Designing an antibody against a RelE/ParE-family toxin, one round at a time

The target is a type II toxin-antitoxin system toxin of the RelE/ParE family from Nocardiopsis, possibly one domain of a longer protein. Toxins of this family are the harmful half of bacterial pairs in which an antitoxin partner holds them in check.

Target sequence: MYKVDFDDVAKEQLRELPEHLRPPLAALMDLLELQPWSGAPYNRARPDANIRVHSLGEESQCSVIYLIVDHLELVEILRIIWVD

The binder is an antibody Fv, a heavy-chain and a light-chain variable domain. Residues are numbered sequentially along each chain shown, not by an antibody scheme.

Starting binder: VH: QVQLVQSGAEVKKPGSSVKVSCKASGYNLTYSLINWVRQAPGQGLEWIGQIVPLLGYKNYNAKFQGRVTITVDKSTTTAYMELSSLRSEDTAVYFCAGWRRKKGGPNFQYWGQGTTVTVSS VL: DIQMTQSPSSLSASVGDRVTITCKASQDIHKNLAWYQQKPGKAPKFLIYYGTKRDWGVPDRFSGSGSGTDFTLTISSLQPEDFATYFCQQYRSSRNTFGQGTKLEIK

Predicted starting complex, target first:
Amino acid sequence: MYKVDFDDVAKEQLRELPEHLRPPLAALMDLLELQPWSGAPYNRARPDANIRVHSLGEESQCSVIYLIVDHLELVEILRIIWVD
Amino acid sequence: QVQLVQSGAEVKKPGSSVKVSCKASGYNLTYSLINWVRQAPGQGLEWIGQIVPLLGYKNYNAKFQGRVTITVDKSTTTAYMELSSLRSEDTAVYFCAGWRRKKGGPNFQYWGQGTTVTVSS
Amino acid sequence: DIQMTQSPSSLSASVGDRVTITCKASQDIHKNLAWYQQKPGKAPKFLIYYGTKRDWGVPDRFSGSGSGTDFTLTISSLQPEDFATYFCQQYRSSRNTFGQGTKLEIK
Repeated sequence: MYKVDFDDVAKEQLRELPEHLRPPLAALMDLLELQPWSGAPYNRARPDANIRVHSLGEESQCSVIYLIVDHLELVEILRIIWVD
Repeated sequence: QVQLVQSGAEVKKPGSSVKVSCKASGYNLTYSLINWVRQAPGQGLEWIGQIVPLLGYKNYNAKFQGRVTITVDKSTTTAYMELSSLRSEDTAVYFCAGWRRKKGGPNFQYWGQGTTVTVSS
Repeated sequence: DIQMTQSPSSLSASVGDRVTITCKASQDIHKNLAWYQQKPGKAPKFLIYYGTKRDWGVPDRFSGSGSGTDFTLTISSLQPEDFATYFCQQYRSSRNTFGQGTKLEIK
């Protein structure tokens, strides 16, 4: 299983994350431990790149950008970005 | 302990639909990665699709695109797989399988007992 | 889709034998591979994840190896309860696929 960790910027964003987005984020972390490649490519011109995106919320108002590091069995969440 | 219980066997006519249910005792499916898999008589396993209900994340095998819908009823914590426009080749045992993350240990899967769907005239 | 090809399709063996089942992916799946055991009339039982790691309660006689495209399940000393069909599954892509299965029969 992959270990899911947070970049320093993402840690700060997590501290300010609205309560209603915390359960979906937890579900995403569980998905990423098993299937980190389930996210869409961050850059559509690079569909096989290891930077991926998942959306959270009913209208996709939150984006989670993360990096897959296969040789470390690691997923690093880089940014959590939302619109109120 | 955690147990996935599926609905009973179904006999269906070609062109109709079937909806198989899968309910967990002992945990809430809405946080889980739930897979649906089928097995025709004497054949191997075929992945149908998956859902993570709380994310709104769904993914289907292209073979079933347009005929399959996977849902979870959050109020009853029951997963459903609905397959429409049934054909004789859809005769199979249909399984649900859920992931449960175990704190401090390896993850594991729970499987339902299977639901036999027979499509015949 | 990533195709998974198992070899052999069937295998006859005796209690105490060492058996090896292989699984080949059509493209690199790193270590994102699982192995399952299925007995007739039963749901599959999860054995191995991430190519090599045994699930809780799986006996040490089961071992997985490999990375990339070529993977192996080994049973070091076959027991009577091990006669079953074995499947590999890739979960590298969100579109999971299974191998066709290997039936392990008593000789």

The site combines a greasy helical surface (P23, P24, A27, L28, L31, L34) with acidic residues (D30, E33, D70, E73). Around these lie strand residues H54, S55 and L56, and the loop residues M1, Y2, Q35, P36, W37 and S38. In the starting model, heavy-chain L33, V52, L54, L55, Y57 and W99 cover much of the greasy surface, while heavy-chain R101 pairs with D30 and E33. Light-chain K53 pairs with E73 and light-chain R92 with D70.

No assay was run: the structures, and every effect on binding described here, are a model's predictions. Each round changes the running best, and a change is carried forward only if it replaces that design.

Round 1. Heavy-chain N107, in CDR-H3, rests on the target's M1. Light-chain H30, in CDR-L1, sits against D70 and hydrogen-bonds to its backbone. What happens with heavy-chain N107->E / light-chain H30->N?
Result: The pair ranks higher than the start and becomes the running best. E107 has no lasting contact with the target, while N30 leaves D70 and hydrogen-bonds to Y2. The new polar contact may help, but contacts are lost as well, so the source of the predicted gain stays open.

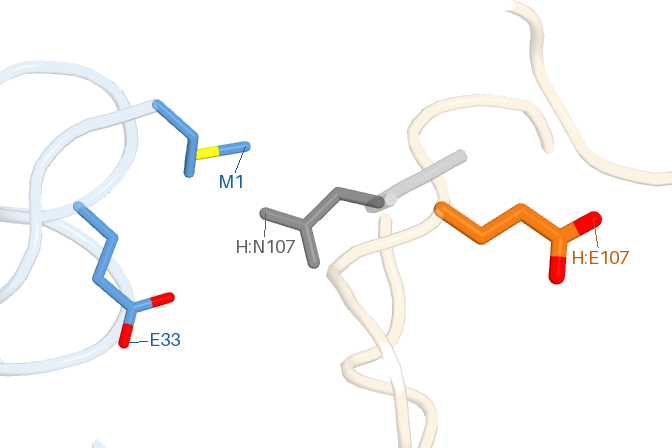
Heavy-chain N107->E near target residues M1 and E33, with the old side chain in gray, the new one in orange and the target's residues in blue. The close-ups each come from a single predicted structure, whose polar contacts are dashed; the description keeps to bonds found in a majority of the models.

Round 2. Heavy-chain L54, in CDR-H2, lies against P23, P24 and A27. Can a larger aromatic ring serve there, with histidine restored in CDR-L1: heavy-chain L54->F / light-chain N30->H?
Result: The score hardly moves, so the running best keeps L54 and N30. F54 holds on to P23 only, and neighboring heavy-chain L55 loses touch with P24 and A27. H30 returns to D70, and light-chain N32 gains a hydrogen bond to the backbone of L34. These losses and gains may offset each other.

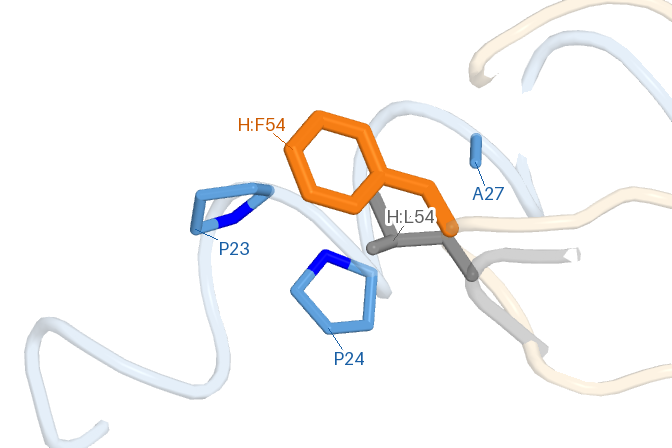
Heavy-chain L54->F beside target residues P23, P24 and A27.

Round 3. Heavy-chain W99, in CDR-H3, covers L34, and light-chain K31, in CDR-L1, lightly brushes E73. What if the first becomes acidic and the second greasy: heavy-chain W99->D / light-chain K31->I?
Result: This is far inferior by the score, and the running best stands. The model no longer places the complex with any confidence, so there are no new contacts to read. Aspartate is small and charged, a poor substitute for a broad aromatic ring over a leucine, which probably matters here. The share due to K31->I is unknown.

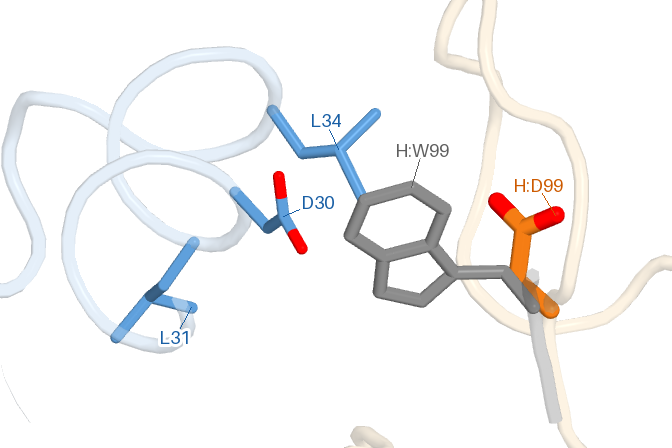
Heavy-chain W99->D near target residues D30, L31 and L34.

Round 4. Heavy-chain L33, in CDR-H1, nestles against L31, while heavy-chain R101, in CDR-H3, forms salt bridges with D30 and E33. Can both become smaller and polar: heavy-chain L33->D / heavy-chain R101->N?
Result: The double substitution is predicted to impair binding severely, and it is dropped. Again the model finds no placement it trusts. One change puts a charge where a greasy side chain met a leucine; the other removes the positive charge facing two acids. Either could plausibly do harm, and this round cannot separate them.

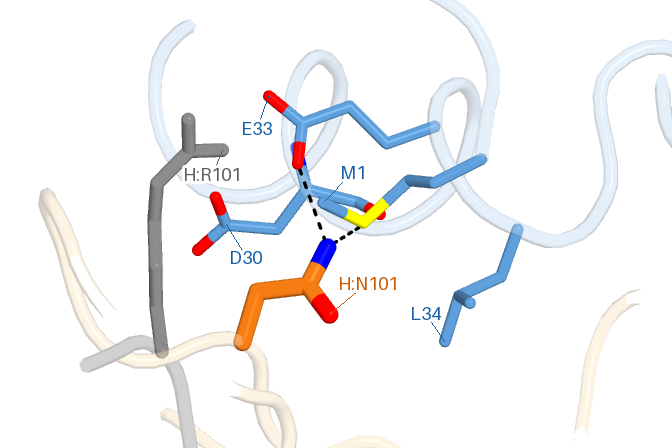
Heavy-chain R101->N near target residues M1, D30, E33 and L34.

Round 5. Heavy-chain Y57, in CDR-H2, touches L31, S38 and H54. Does its hydroxyl matter, and can an aromatic replace the lysine near E73: heavy-chain Y57->F / light-chain K31->Y?
Result: There is a predicted loss, and the running best is unchanged. F57 keeps all three neighbors, and Y31 still only grazes E73. The visible difference is elsewhere: light-chain N96 loses its hydrogen bond to Q35. The pair gives up a hydroxyl and a positive charge, and either may contribute.

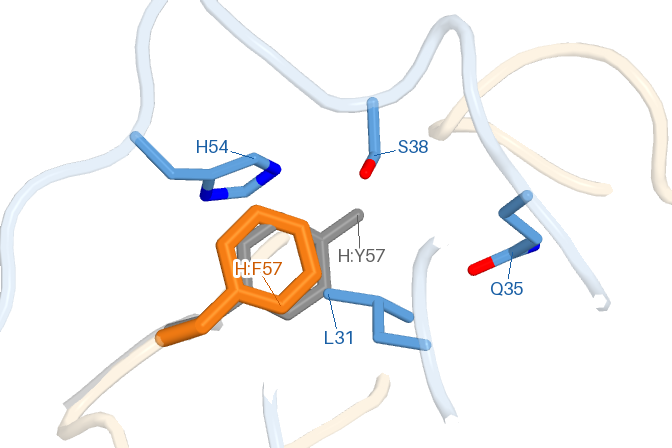
Heavy-chain Y57->F among target residues L31, Q35, S38 and H54.

Round 6. Light-chain R92, in CDR-L3, stacks against W37 and forms a salt bridge with D70; heavy-chain L33 still covers L31. How does heavy-chain L33->S / light-chain R92->Y fare?
Result: It ranks lower, so both original residues stay. S33 has no steady contact with the target, as might be expected of a small polar side chain replacing a leucine. Y92 remains against W37 and hydrogen-bonds to W37 and D70, but the salt bridge is gone. Heavy-chain L55 also loses P24, and light-chain S94 loses S38. The blame cannot be divided.

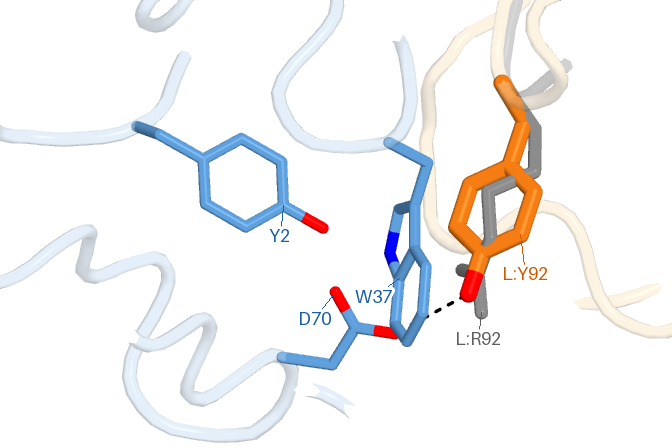
Light-chain R92->Y near target residues Y2, W37 and D70.

Round 7. Heavy-chain L55, in CDR-H2, sits in a greasy pocket formed by P24, A27, L28 and L31. Does the shape of the side chain matter when its size and character barely change: heavy-chain L55->I?
Result: It does, with a predicted gain that makes this the running best. I55 keeps P24, A27 and L28, and exchanges L31 for L56. Light-chain N32 also gains a hydrogen bond to the backbone of L34. As this substitution is made alone, the gain belongs to it, probably through a better fit of the branched side chain.

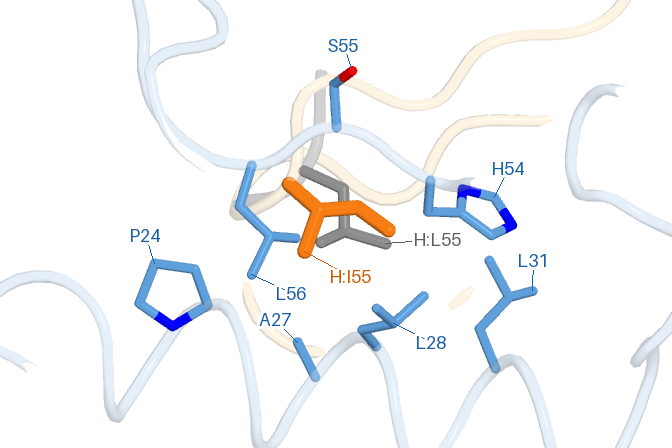
Heavy-chain L55->I among target residues P24, A27, L28, L31, H54, S55 and L56.

Round 8. Light-chain Y50, in CDR-L2, rests on M1, Y2 and E73 and hydrogen-bonds to E73. What is that hydrogen bond worth: light-chain Y50->F?
Result: Little, it seems. The two designs score about level, and the running best keeps its tyrosine. F50 touches the same three residues without the hydrogen bond, which suggests that the aromatic ring does most of the work.

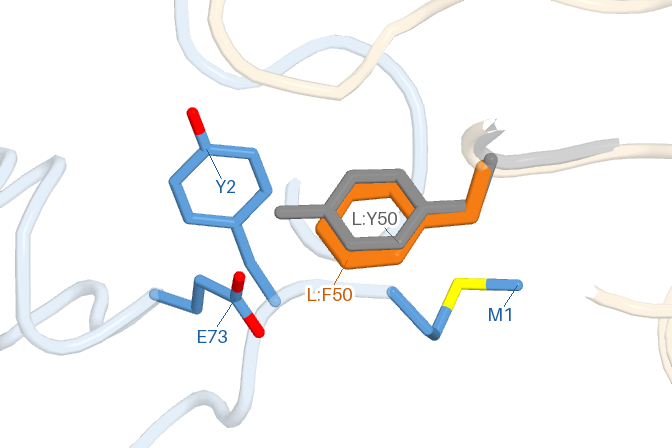
Light-chain Y50->F beside target residues M1, Y2 and E73.

Round 9. Heavy-chain L54 faces P23, P24 and A27, and light-chain Y91, in CDR-L3, lies on L34 and Q35. Can both be more polar: heavy-chain L54->K / light-chain Y91->H?
Result: The pair is expected to hurt binding and is not kept. K54 still reaches the same three residues, but H91 makes only slight contact with L34 and Q35. Light-chain N32 loses its bond to the L34 backbone, while heavy-chain R101 gains a salt bridge with D30. The smaller ring at 91 may cover less, though K54 is not cleared.

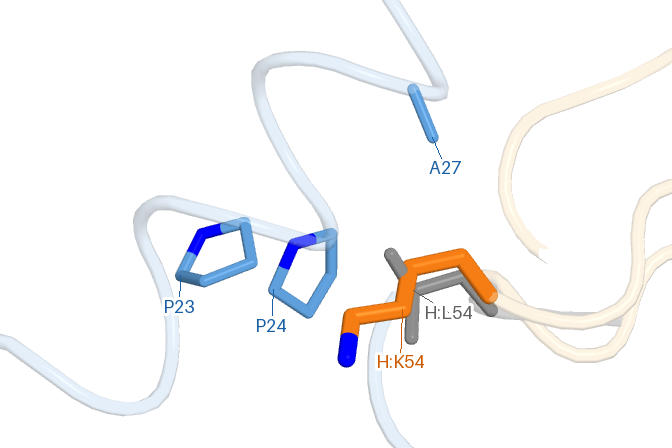
Heavy-chain L54->K beside target residues P23, P24 and A27.

Round 10. Heavy-chain I55 now fills the pocket of P24, A27, L28 and L56. Can it be trimmed while the tyrosine hydroxyl at 57 is removed: heavy-chain I55->V / heavy-chain Y57->F?
Result: By the score this is inferior, and the running best holds. V55 loses P24, as a shorter side chain might, though its backbone gains a hydrogen bond to the backbone of the target's G57. F57 again keeps L31, S38 and H54. Heavy-chain L33 loses L31, and light-chain N96 and N32 lose hydrogen bonds to Q35 and the L34 backbone. A new salt bridge from heavy-chain K74 to E58 does not make up for this.

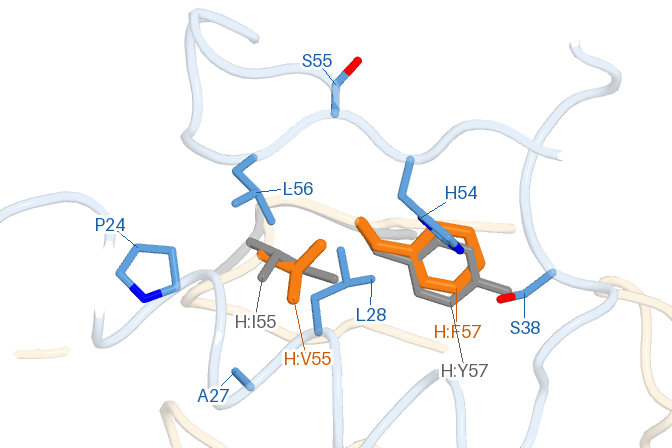
Heavy-chain I55->V / Y57->F near target residues P24, A27, L28, S38, H54, S55 and L56.

Round 11. Light-chain N32, in CDR-L1, hydrogen-bonds to the backbone of L34. Could a greasy side chain do as well: light-chain N32->M?
Result: About as well, no better, so asparagine stays. M32 settles on Y2 and P36 in place of the hydrogen bond. Light-chain K31 loses its salt bridge with E73, and light-chain Y50 loses Y2. New greasy contact may be balancing lost polar contact.

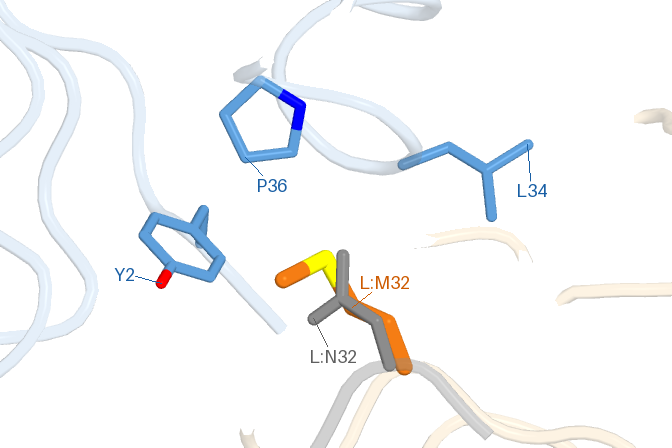
Light-chain N32->M near target residues Y2, L34 and P36.

Round 12. Heavy-chain E107 now leans on M1, while light-chain D55, in CDR-L2, has no steady contact with the target. What do a shorter acid and a lost charge do: heavy-chain E107->D / light-chain D55->S?
Result: The pair is predicted to improve binding and becomes the running best. D107 only skims M1 and L34, and S55 stays clear of the target. Elsewhere, heavy-chain R101 now also rests on D30 and L34, and light-chain K53 on M1. Having one negative charge fewer near an acidic target may help, but the round does not show which substitution matters.

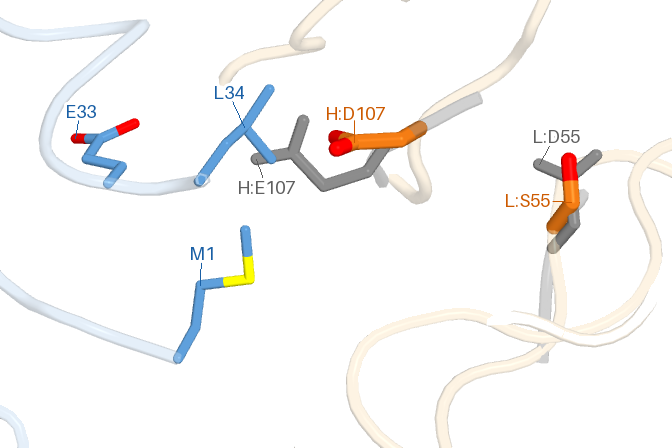
Heavy-chain E107->D / light-chain D55->S, with target residues M1, E33 and L34.

Round 13. How much side chain does heavy-chain position 54 need, if methionine is also tried again in CDR-L1: heavy-chain L54->A / light-chain N32->M?
Result: The design is on a par with the running best, which is retained. A54 makes only faint contact with P24, A27 and G57, where L54 had rested on P23 and A27. M32 again settles on Y2 and P36. That greasy contact may compensate for what the small alanine gives up.

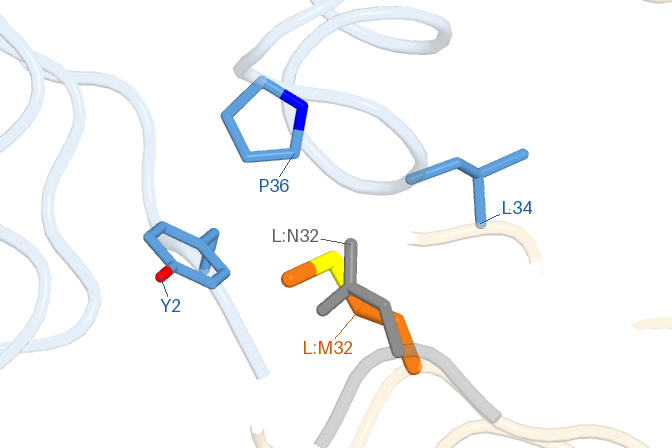
Light-chain N32->M near target residues Y2, L34 and P36.

Round 14. Is there room for a large aromatic at heavy-chain position 55, where isoleucine meets P24, A27, L28 and L56: heavy-chain I55->W?
Result: Binding is predicted to be far weaker, and isoleucine remains. W55 lands on A40, H54 and S55, with a hydrogen bond to H54, and loses the whole original pocket. Its neighbors shift too: heavy-chain Q50 loses its hydrogen bond to Q35, V52 trades L31 for H54, and L54 trades P23 for L28. Tryptophan is probably too bulky for this pocket.

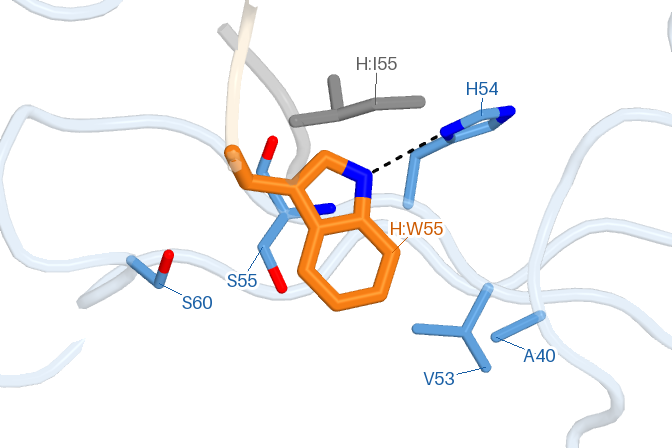
Heavy-chain I55->W near target residues A40, V53, H54, S55 and S60, with the old binder laid onto the new pose.

Round 15. In the running best, light-chain N32 makes only light contact with Y2, L34 and P36. What does light-chain N32->M do here by itself?
Result: It makes no real difference, and N32 is kept. M32 rests more firmly on Y2 and P36, yet the score does not follow. The contacts alone do not explain why.

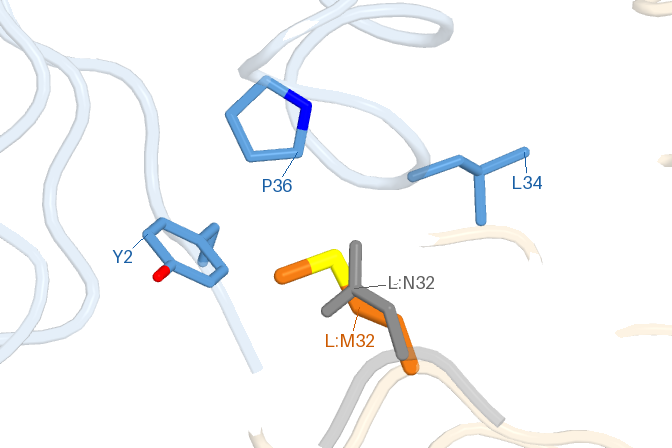
Light-chain N32->M beside target residues Y2, L34 and P36.

The best design overall is therefore the one from round 12. It differs from the start by heavy-chain L55->I / N107->D and light-chain H30->N / D55->S, and it ranks far higher by prediction.

Final binder: VH: QVQLVQSGAEVKKPGSSVKVSCKASGYNLTYSLINWVRQAPGQGLEWIGQIVPLIGYKNYNAKFQGRVTITVDKSTTTAYMELSSLRSEDTAVYFCAGWRRKKGGPDFQYWGQGTTVTVSS VL: DIQMTQSPSSLSASVGDRVTITCKASQDINKNLAWYQQKPGKAPKFLIYYGTKRSWGVPDRFSGSGSGTDFTLTISSLQPEDFATYFCQQYRSSRNTFGQGTKLEIK

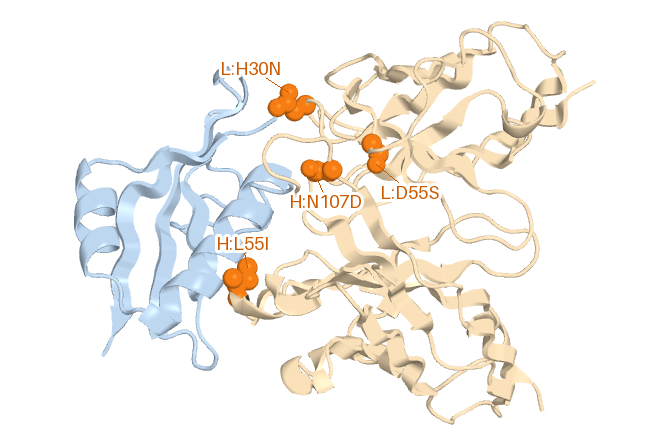
The whole final complex, with the target in pale blue, the binder in pale orange and the side chains that differ from the start as orange spheres.

What does this target want from a binder? The predictions favor a greasy heavy-chain face over the helical surface. Position 55 is the clearest case: isoleucine beats leucine and tryptophan fails badly, each tested alone, while valine loses only alongside Y57->F. A mid-sized, branched, greasy side chain looks best. Position 54 is more forgiving, since phenylalanine and alanine both hold level in pairs; lysine appears only in a losing pair.

Leucine at heavy-chain 33 and tryptophan at 99 are worth keeping against L31 and L34. Their polar replacements all lose, though always with a partner. Tyrosine at 57 is the safer choice, as phenylalanine loses in two different pairs.

Against the acids, the predictions favor positive charge: heavy-chain R101 facing D30 and E33, and light-chain K31 near E73. Light-chain R92 and Y91 also merit keeping. The evidence for all four comes from paired substitutions, so it is suggestive only.

Light-chain 50 needs an aromatic ring more than a hydroxyl, and light-chain 32 accepts asparagine or methionine. The benefits at light-chain 30 and 55 and heavy-chain 107 remain unassigned. Above all, avoid overfilling the pocket at 55, and be wary of placing acidic or small polar groups where the helix offers leucines.